Redesigning a minibinder for a VRR-NUC domain-containing protein

The target is a VRR-NUC domain-containing protein from Acetobacteraceae.

Target sequence: MNEAQIQAEIMLRVGSLHGVRLFRNSVGEGWVGRTIRHEGSRLLLEHPRRVTFGWCPGSSDLLGYRSREITPDMVGQTVAQLVAIEVKGPRGRATMEQARFIEVVRRHGATAGVARSVDEALATLGLVQA

Starting binder: QVDYEFDFEKAGFDPDQNKGIFQAAKKIAETAAKNEGLTEEQEKKLFKSLMRLMLDVKKELNQ

The two are predicted to dock like this:
Amino acid sequence: MNEAQIQAEIMLRVGSLHGVRLFRNSVGEGWVGRTIRHEGSRLLLEHPRRVTFGWCPGSSDLLGYRSREITPDMVGQTVAQLVAIEVKGPRGRATMEQARFIEVVRRHGATAGVARSVDEALATLGLVQA
Amino acid sequence: QVDYEFDFEKAGFDPDQNKGIFQAAKKIAETAAKNEGLTEEQEKKLFKSLMRLMLDVKKELNQ
């Protein structure tokens, strides 16, 4: 079972839970502008601007939310907690950049972690008990 | 129905370098609002808080 298969399984089984939704975070760069010519593998743009996709370099593969009820003074209110899941194959490890992203995003109130299985993704969300 | 607006220039961010953040915050807020029955006001508030969080995280990681 490779990383892509694990990611798909997490999206299917965790991202369909009540109060949880996940989607892929594809980090990259592109160019936008008015197309002058398209010549095979090349594109000529007028007024080109570089754009970035995804959250940021090192950000986790899966993003989303989980709903939570919090504190007695907020009883009955539901909040959406940001979720970030870095998906790895069975032997994969987070890069330093990825690990730092997880640390920083947790400090800002998100739940985040590395997952090599559905069970590890559930544990990141605090749902491992079943 | 809900207009997701964010003035990147006023907030000091380049929209072309944060388009992915805008789309992610919108998708999360939109989906959460639908699934959790949020009002339009709650959805806009969630969107703006997600924008702030995601931009602040990116800014910290770039320091």
């Amino acid at each position: 079972m490779n990383e892509a298969q694990i990611q798909a399984e997490i999206m299917l089984r965790v991202g369909s839970l009540h109060g949880v939704r996940l989607f892929r975070n594809s980090v990259g760069e592109g160019w936008v502008g008015r197309t002058i010519r398209h010549e095979g593998s090349r594109l000529l743009l007028e007024h080109p601007r570089r754009v970035t996709f995804g959250w940021c370099p090192g950000s986790s593969d899966l993003l989303g939310y989980r709903s939570r009820e919090i504190t007695p003074d907020m009883v009955g209110q539901t909040v959406a907690q940001l979720v970030a899941i870095e998906v790895k194959g069975p032997r994969g490890r987070a890069t330093m950049e990825q690990a730092r992203f997880i640390e920083v995003v947790r400090r800002h109130g998100a739940t985040a972690g590395v997952a090599r299985s559905v069970d590890e993704a559930l544990a990141t969300l605090g749902l491992v008990q079943a | 129905q809900v207009d997701y607006e964010f003035d990147f220039e006023k907030a000091g961010f380049d929209p072309d370098q944060n388009k992915g953040i805008f789309q992610a915050a919108k998708k999360i807020a939109e989906t959460a609002a639908k699934n959790e029955g949020l009002t339009e006001e709650q959805e806009k508030k969630l969107f703006k808080s997600l924008m702030r969080l995601m931009l602040d995280v990116k800014k910290e990681l770039n320091q």

All structures here are computer models, and every binding outcome is a prediction drawn from them rather than a measurement.

Mutant 1. What happens when the starting binder, our first baseline, takes Asp16 to Glu, Lys19 to Met and Glu36 to Lys? Asp16 packs against the target's Arg49 and Val51, forms a salt bridge with Arg49 and shares a backbone hydrogen bond with Thr52. Lys19 grazes that threonine, and Glu36 hydrogen-bonds to the target's Tyr65. Result: The trio is predicted to impair binding severely, leaving no reliable pose. Lengthening one acid and reversing the charge of another could each disrupt a polar contact.

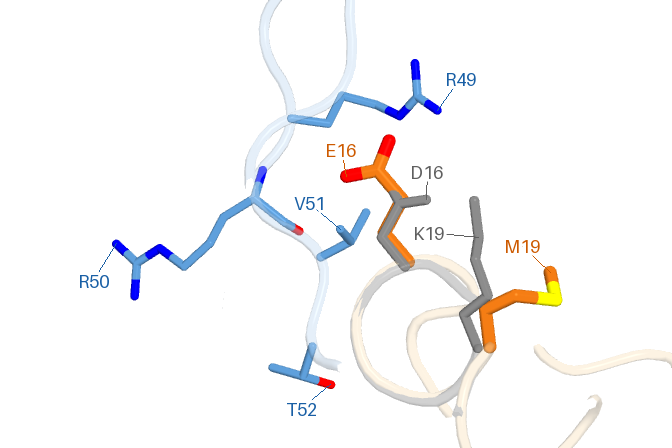
Asp16 to Glu and Lys19 to Met, laid onto the baseline pose near the target's Arg49 to Thr52, with old side chains gray, new ones orange and target residues blue. These views use one predicted model apiece and draw its polar contacts as dashes; the description keeps to bonds found in a majority of the models.

Mutant 2. How does Leu38 to Tyr fare? This leucine sits in the loop between the binder's two helices and makes no lasting target contact. Result: The mutant outperforms the baseline in silico by a wide margin and takes its place. Tyr38 hydrogen-bonds to the backbone of the target's Ala80. Its ring probably supplies the reach, and its hydroxyl the polar group, that leucine lacks.

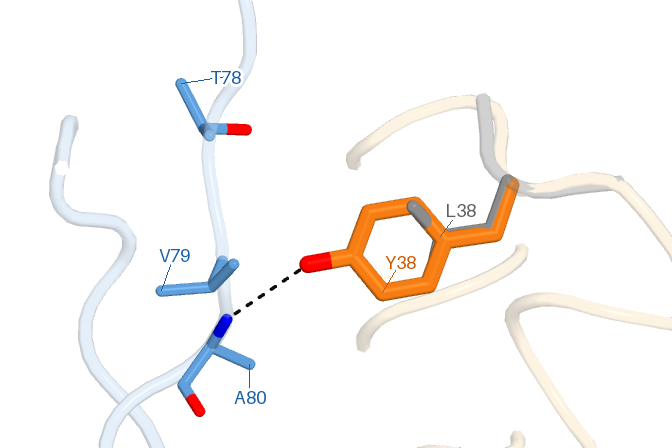
Leu38 to Tyr beside the target's Thr78, Val79 and Ala80.

Mutant 3. What does Glu60 to Ile do in the second helix? Glu60 packs on the target's Val104, forms a salt bridge with Arg107 and hydrogen-bonds to His108. Result: Predicted binding is heavily impaired. Isoleucine keeps the packing but loses both polar interactions, and the binder's Leu61 loses its backbone hydrogen bond to the target's Arg100. The carboxylate seems to be what counts beside this basic patch.

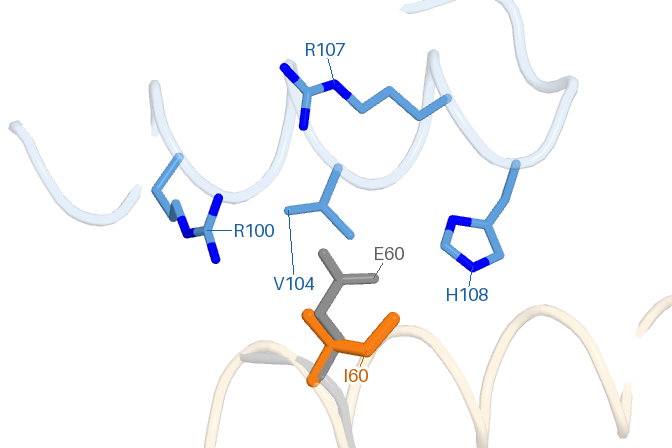
Glu60 to Ile with the target's Arg100, Val104, Arg107 and His108.

Mutant 4. And Leu53 to Lys? The leucine, also in the second helix, rests against the target's Trp55 and His108. Result: The mutant holds level in silico, so the baseline stays. Lys53 gives up the tryptophan contact but packs on the target's His108 and hydrogen-bonds to its backbone, apparently an even trade.

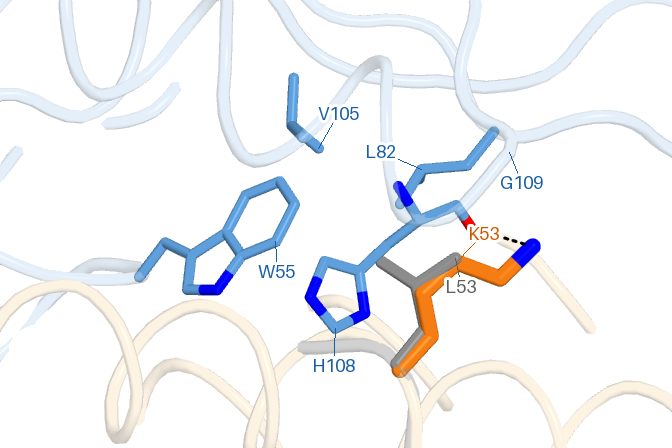
Leu53 to Lys near the target's Trp55, Leu82 and His108.

Mutant 5. What comes of combining Lys27 to Met, Glu36 to Leu and Leu61 to Val? Lys27 lies against the target's Phe23, and Glu36 hydrogen-bonds to its Tyr65 and Ser67. Leu61 packs on the target's Arg100, Phe101 and Val104, with a backbone hydrogen bond to Arg100. Result: This combination underperforms in silico. Met27 keeps its contact, Leu36 swaps hydrogen bonds for broader packing, and Val61 loses the target's Arg100. Although Tyr38 gains a hydrogen bond to the backbone of the target's Thr78, the losses at 36 or 61 may outweigh it.

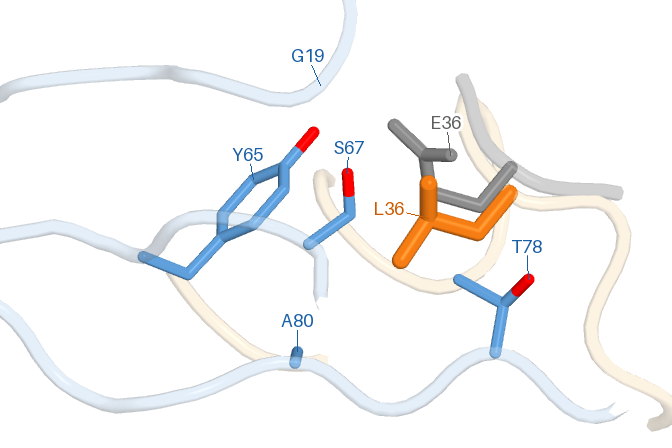
Glu36 to Leu near the target's Tyr65, Ser67, Thr78 and Ala80.

Mutant 6. How does the binder respond to Leu53 to Tyr, Glu60 to Ala and Gln63 to Glu? Leu53 touches the target's Trp55 and His108, Glu60 pairs with its Arg107 and His108, and the terminal Gln63 brushes its Arg100. Result: The mutant underperforms badly in silico and finds no dependable pose. Removing the acid at 60 is a likely contributor, given mutant 3, though the other replacements may share the blame.

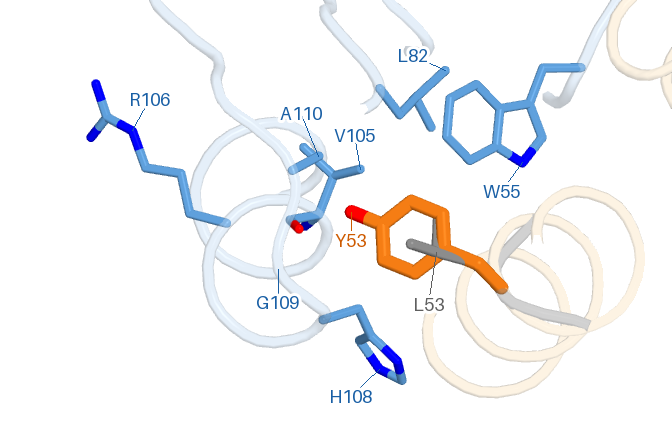
Leu53 to Tyr, overlaid on the baseline pose near the target's Trp55, Val105 and His108.

Mutant 7. What about Pro15 to Glu, Ala24 to Leu and Asp56 to Gly? Pro15 and Ala24, in the first helix, have no persistent target contacts, while Asp56, in the second, only skims the target's His108. Result: Predicted binding is essentially unchanged, and none is kept. Leu24 now packs on the target's Gly54, Trp55 and Leu63, while the other two positions gain nothing. The packing may be worth little, or glycine, which tends to loosen helices, may cancel its benefit.

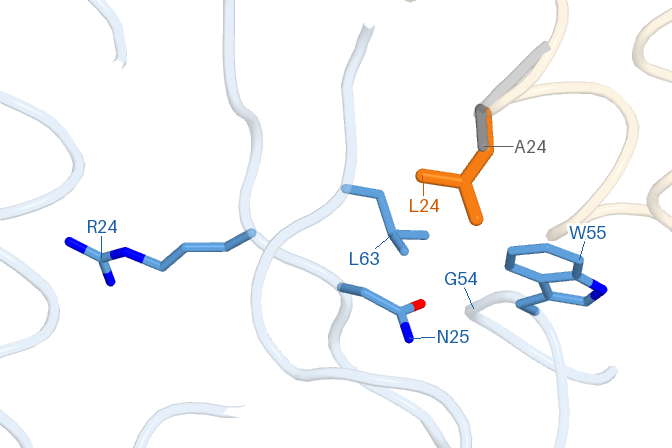
Ala24 to Leu near the target's Gly54, Trp55 and Leu63.

Mutant 8. What is the effect of Gly20 to Gln, Leu53 to His, Val57 to Trp and Leu61 to Phe? Gly20 lies lightly against the target's Thr52 to Gly54. Val57 nestles among its Trp55, Phe101, Val104, Val105 and His108, flanked by the binder's Leu53 and Leu61, which touch parts of the same patch. Result: The set is predicted to impair binding drastically, and no trustworthy complex emerges. Crowding is a reasonable guess, especially tryptophan in a space that valine already fills, but no replacement is isolated.

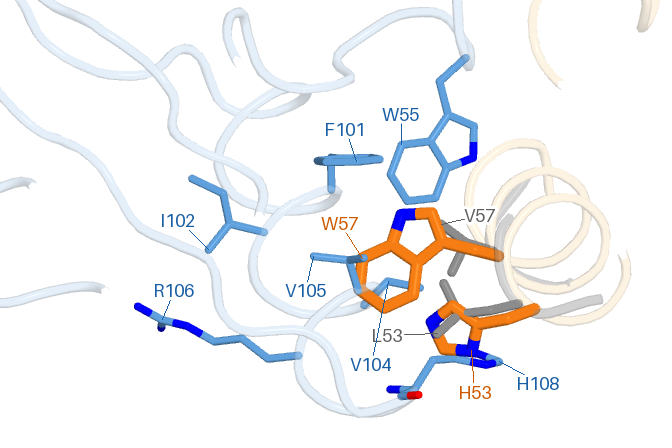
Val57 to Trp and Leu53 to His, superimposed on the baseline pose near the target's Trp55, Phe101, Val104 and His108.

Mutant 9. How do Ala24 to Leu and Asp56 to Gly behave alongside Glu40 to Asp? Neither Ala24 nor Glu40, in the second helix, steadily touches the target, and Asp56 just reaches its His108. Result: The mutant ties with the baseline in silico and is set aside. Leu24 again meets the target's Gly54, Trp55 and Leu63, and Asp40 adds no contact. With Gly56 still present, the leucine's own worth remains unclear.

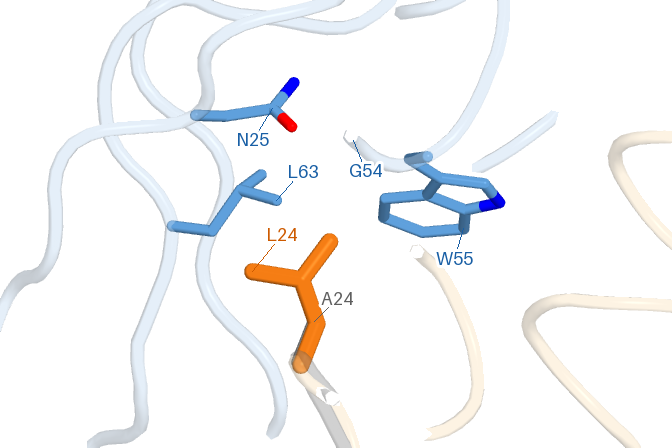
Ala24 to Leu with the target's Asn25, Gly54, Trp55 and Leu63.

Mutant 10. What if the first helix takes Gln17 to Asn, Asn18 to His, Ile21 to Val and Ala32 to Tyr? Gln17 hydrogen-bonds to the backbone of the target's Arg50 and, through its own backbone, to Thr52, which Asn18 grazes. Ile21 packs on the target's Trp55 and Ala32 on its Tyr65. Result: The mutant falls far short in silico, with no convincing pose. Shorter side chains at 17 and 21 might miss their partners, or a ring at 32 might not fit.

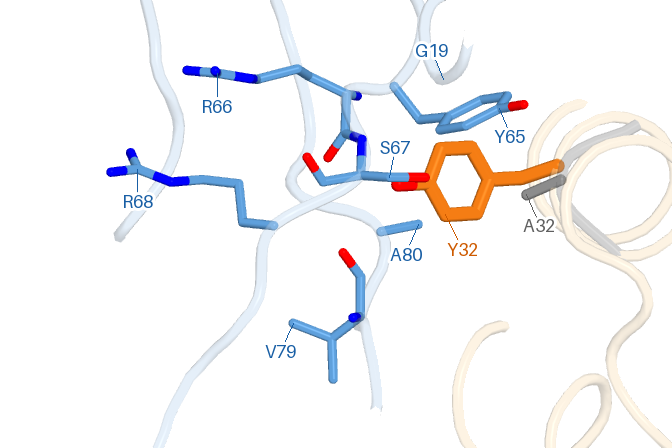
Ala32 to Tyr, placed on the baseline pose near the target's Tyr65, Ser67 and Ala80.

Mutant 11. What does Ala32 to Gln do by itself? The alanine's methyl group sits against the target's Tyr65. Result: This one replacement is predicted to impair binding sharply, and the model cannot place the binder with confidence. Together with mutant 10, it suggests there is room here only for a small side chain.

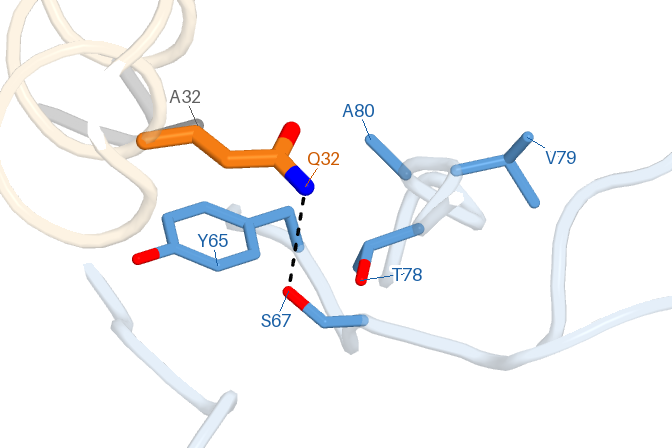
Ala32 to Gln near the target's Tyr65, Ser67 and Thr78 to Ala80.

Mutant 12. Where does Glu60 to Val land? The glutamate contacts the target's Val104, Arg107 and His108. Result: Valine underperforms in silico, though less severely than isoleucine. It packs on the target's Val104 and makes a backbone hydrogen bond to Arg100, but the interactions with Arg107 and His108 are gone. Losing the acid again seems the likely cost.

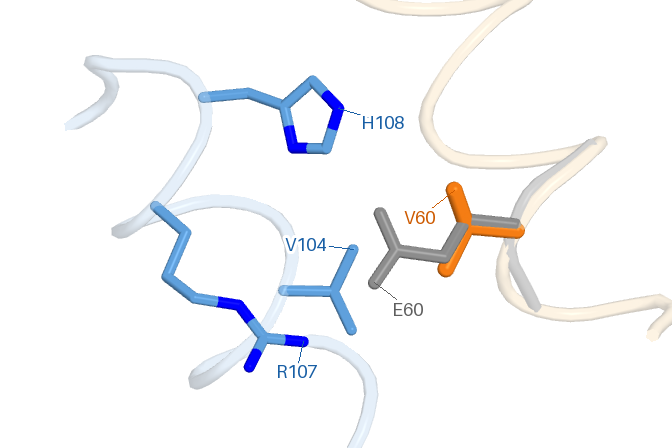
Glu60 to Val facing the target's Val104, Arg107 and His108.

Mutant 13. What follows from Asp16 to Glu, Tyr38 to Leu and Lys58 to Arg? Asp16 pairs with the target's Arg49, Tyr38 hydrogen-bonds to the backbone of its Ala80, and Lys58 packs on its Cys56. Result: Predicted binding is greatly impaired, with no settled pose. Undoing the gain of mutant 2 probably accounts for some of that. Glu16 has now appeared in two poorly placed mutants, though never alone.

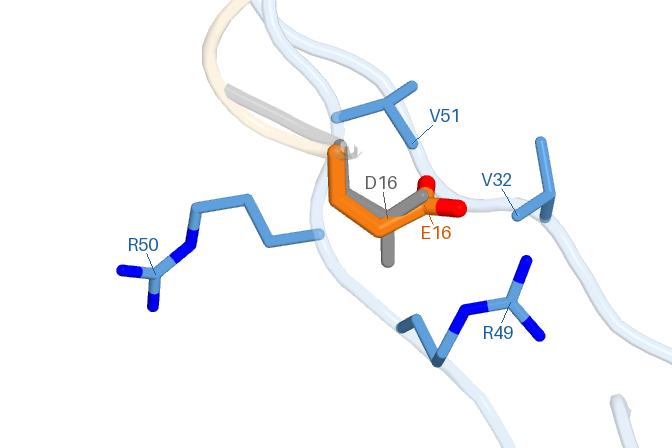
Asp16 to Glu, overlaid on the baseline pose near the target's Arg49, Arg50 and Val51.

Mutant 14. How about Asp56 to Phe? The aspartate makes only glancing contact with the target's His108. Result: The mutant underperforms markedly in silico. Phe56 does pack on the histidine, so the contacts do not explain the drop. Since mutants carrying glycine here held level, the bulky hydrophobic ring is a likelier problem than the lost charge.

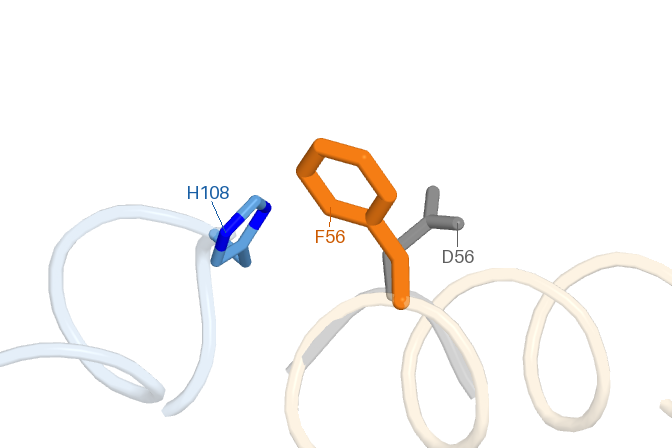
Asp56 to Phe beside the target's His108.

Mutant 15. What do Gln17 to Glu, Thr31 to Ala and Leu53 to Lys do together? Gln17 hydrogen-bonds to the target's Arg50 backbone and to Thr52, Thr31 packs on its Arg21 and Phe23, and Leu53 on its Trp55 and His108. Result: The three are predicted to improve binding, and become part of the baseline. Glu17 forms a salt bridge with the target's Arg50 and keeps the Thr52 bond, Ala31 retains both partners, and Lys53 only brushes the target's His108. The binder's Asn35 gains a hydrogen bond to the target's Arg21, while Ile28 loses contact with the target's Tyr65. Lys53 was neutral alone, so the new salt bridge or the smaller residue at 31 may be responsible.

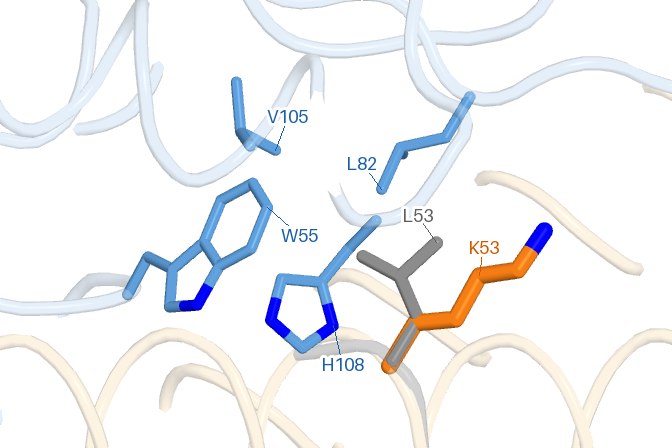
Leu53 to Lys with the target's Trp55, Leu82, Val105 and His108.

Mutant 16. What happens with Ala24 to Leu, Lys26 to Ala, Glu40 to Asp and Ser49 to Lys? Ala24 now just reaches the target's Leu63, and the other three have no regular target contact. Result: The mutant outperforms the baseline in silico, and all four replacements carry forward. Leu24 packs on the target's Gly54, Trp55 and Leu63, while the other three stay clear. Elsewhere, Glu36 gains packing on the target's Ser67, and Tyr38 packs on and hydrogen-bonds to the target's Thr78. Leu24 may pay off now that Gly56 is absent, but the baseline and its companions also differ, so the credit is uncertain.

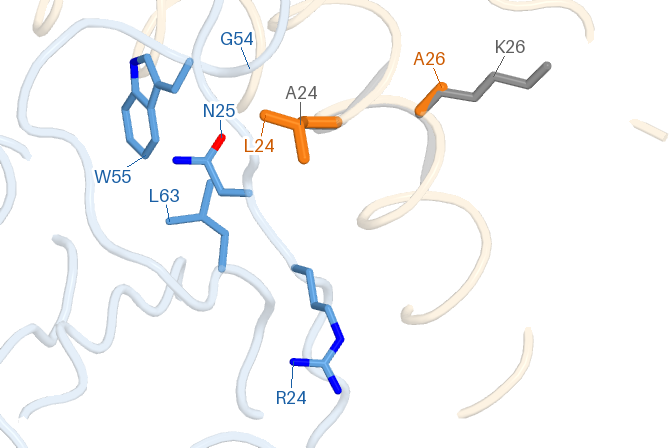
Ala24 to Leu and Lys26 to Ala, with the target's Gly54, Trp55 and Leu63.

Mutant 17. How do Asn18 to Thr, Gln42 to Glu and Leu50 to Gln play out? Asn18 skims the target's Thr52, Gln42 has no steady partner, and Leu50 packs on the target's Leu82. Result: The set is predicted to impair binding and is dropped. Positions 18 and 42 change little, but Gln50 only grazes the target's Ala80 and Leu82. The binder's Glu36 and Tyr38 each lose a hydrogen bond to the target's Thr78, and Glu36 its packing on Ser67. A polar amide probably suits this hydrophobic spot poorly.

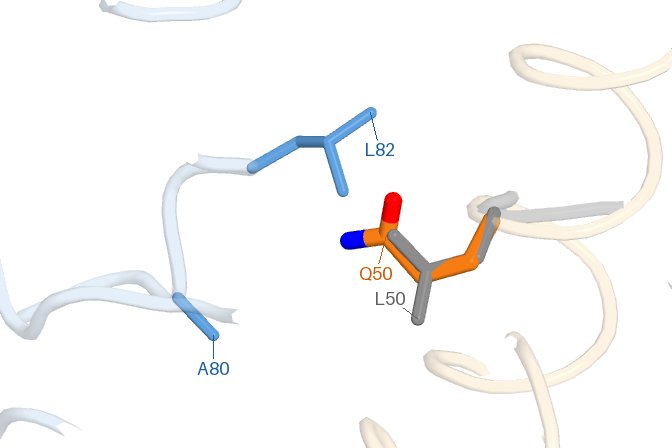
Leu50 to Gln beside the target's Ala80 and Leu82.

The best design is mutant 16, which far outperforms the starting binder in silico and has a confidently modeled interface. It carries Gln17 to Glu, Ala24 to Leu, Lys26 to Ala, Thr31 to Ala, Leu38 to Tyr, Glu40 to Asp, Ser49 to Lys and Leu53 to Lys.

Final binder: QVDYEFDFEKAGFDPDENKGIFQLAAKIAEAAAKNEGYTDEQEKKLFKKLMRKMLDVKKELNQ

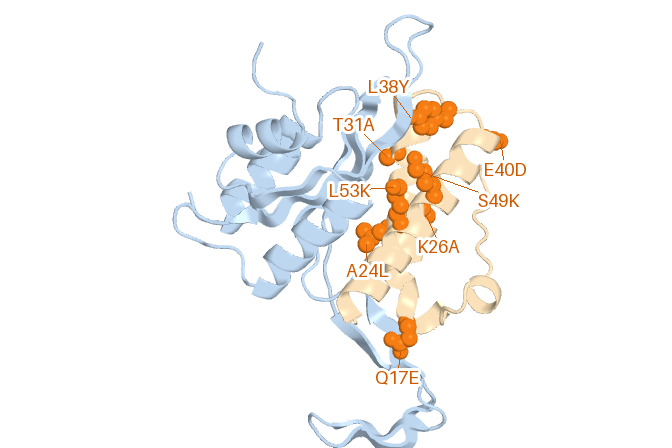
The whole final complex, with the target pale blue, the binder pale orange and side chains that differ from the start as orange spheres.

So what does this target want? The predictions favor a hydrophobic center with polar contacts around it. The binder's Ile21, Leu24, Met54 and Val57 gather around the target's Trp55, while Ile28, Leu50 and Leu61 cover the target's Phe23, Leu82 and Phe101, respectively. At the edges, the binder's Asp16, Glu17 and Glu60 pair with the target's Arg49, Arg50 and Arg107, and Glu36 hydrogen-bonds to the target's Tyr65. The best-supported choices are tyrosine at binder position 38, reaching the target's Thr78 and Ala80, glutamate at 60 and alanine at 32. Position 53 accepts leucine or lysine.

The predictions argue against a larger residue at binder position 32, a hydrophobic one at 60 and phenylalanine at 56. More tentatively, because these replacements came in groups, they discourage lengthening Asp16, removing the acid at 36, enlarging Val57 or making position 50 polar.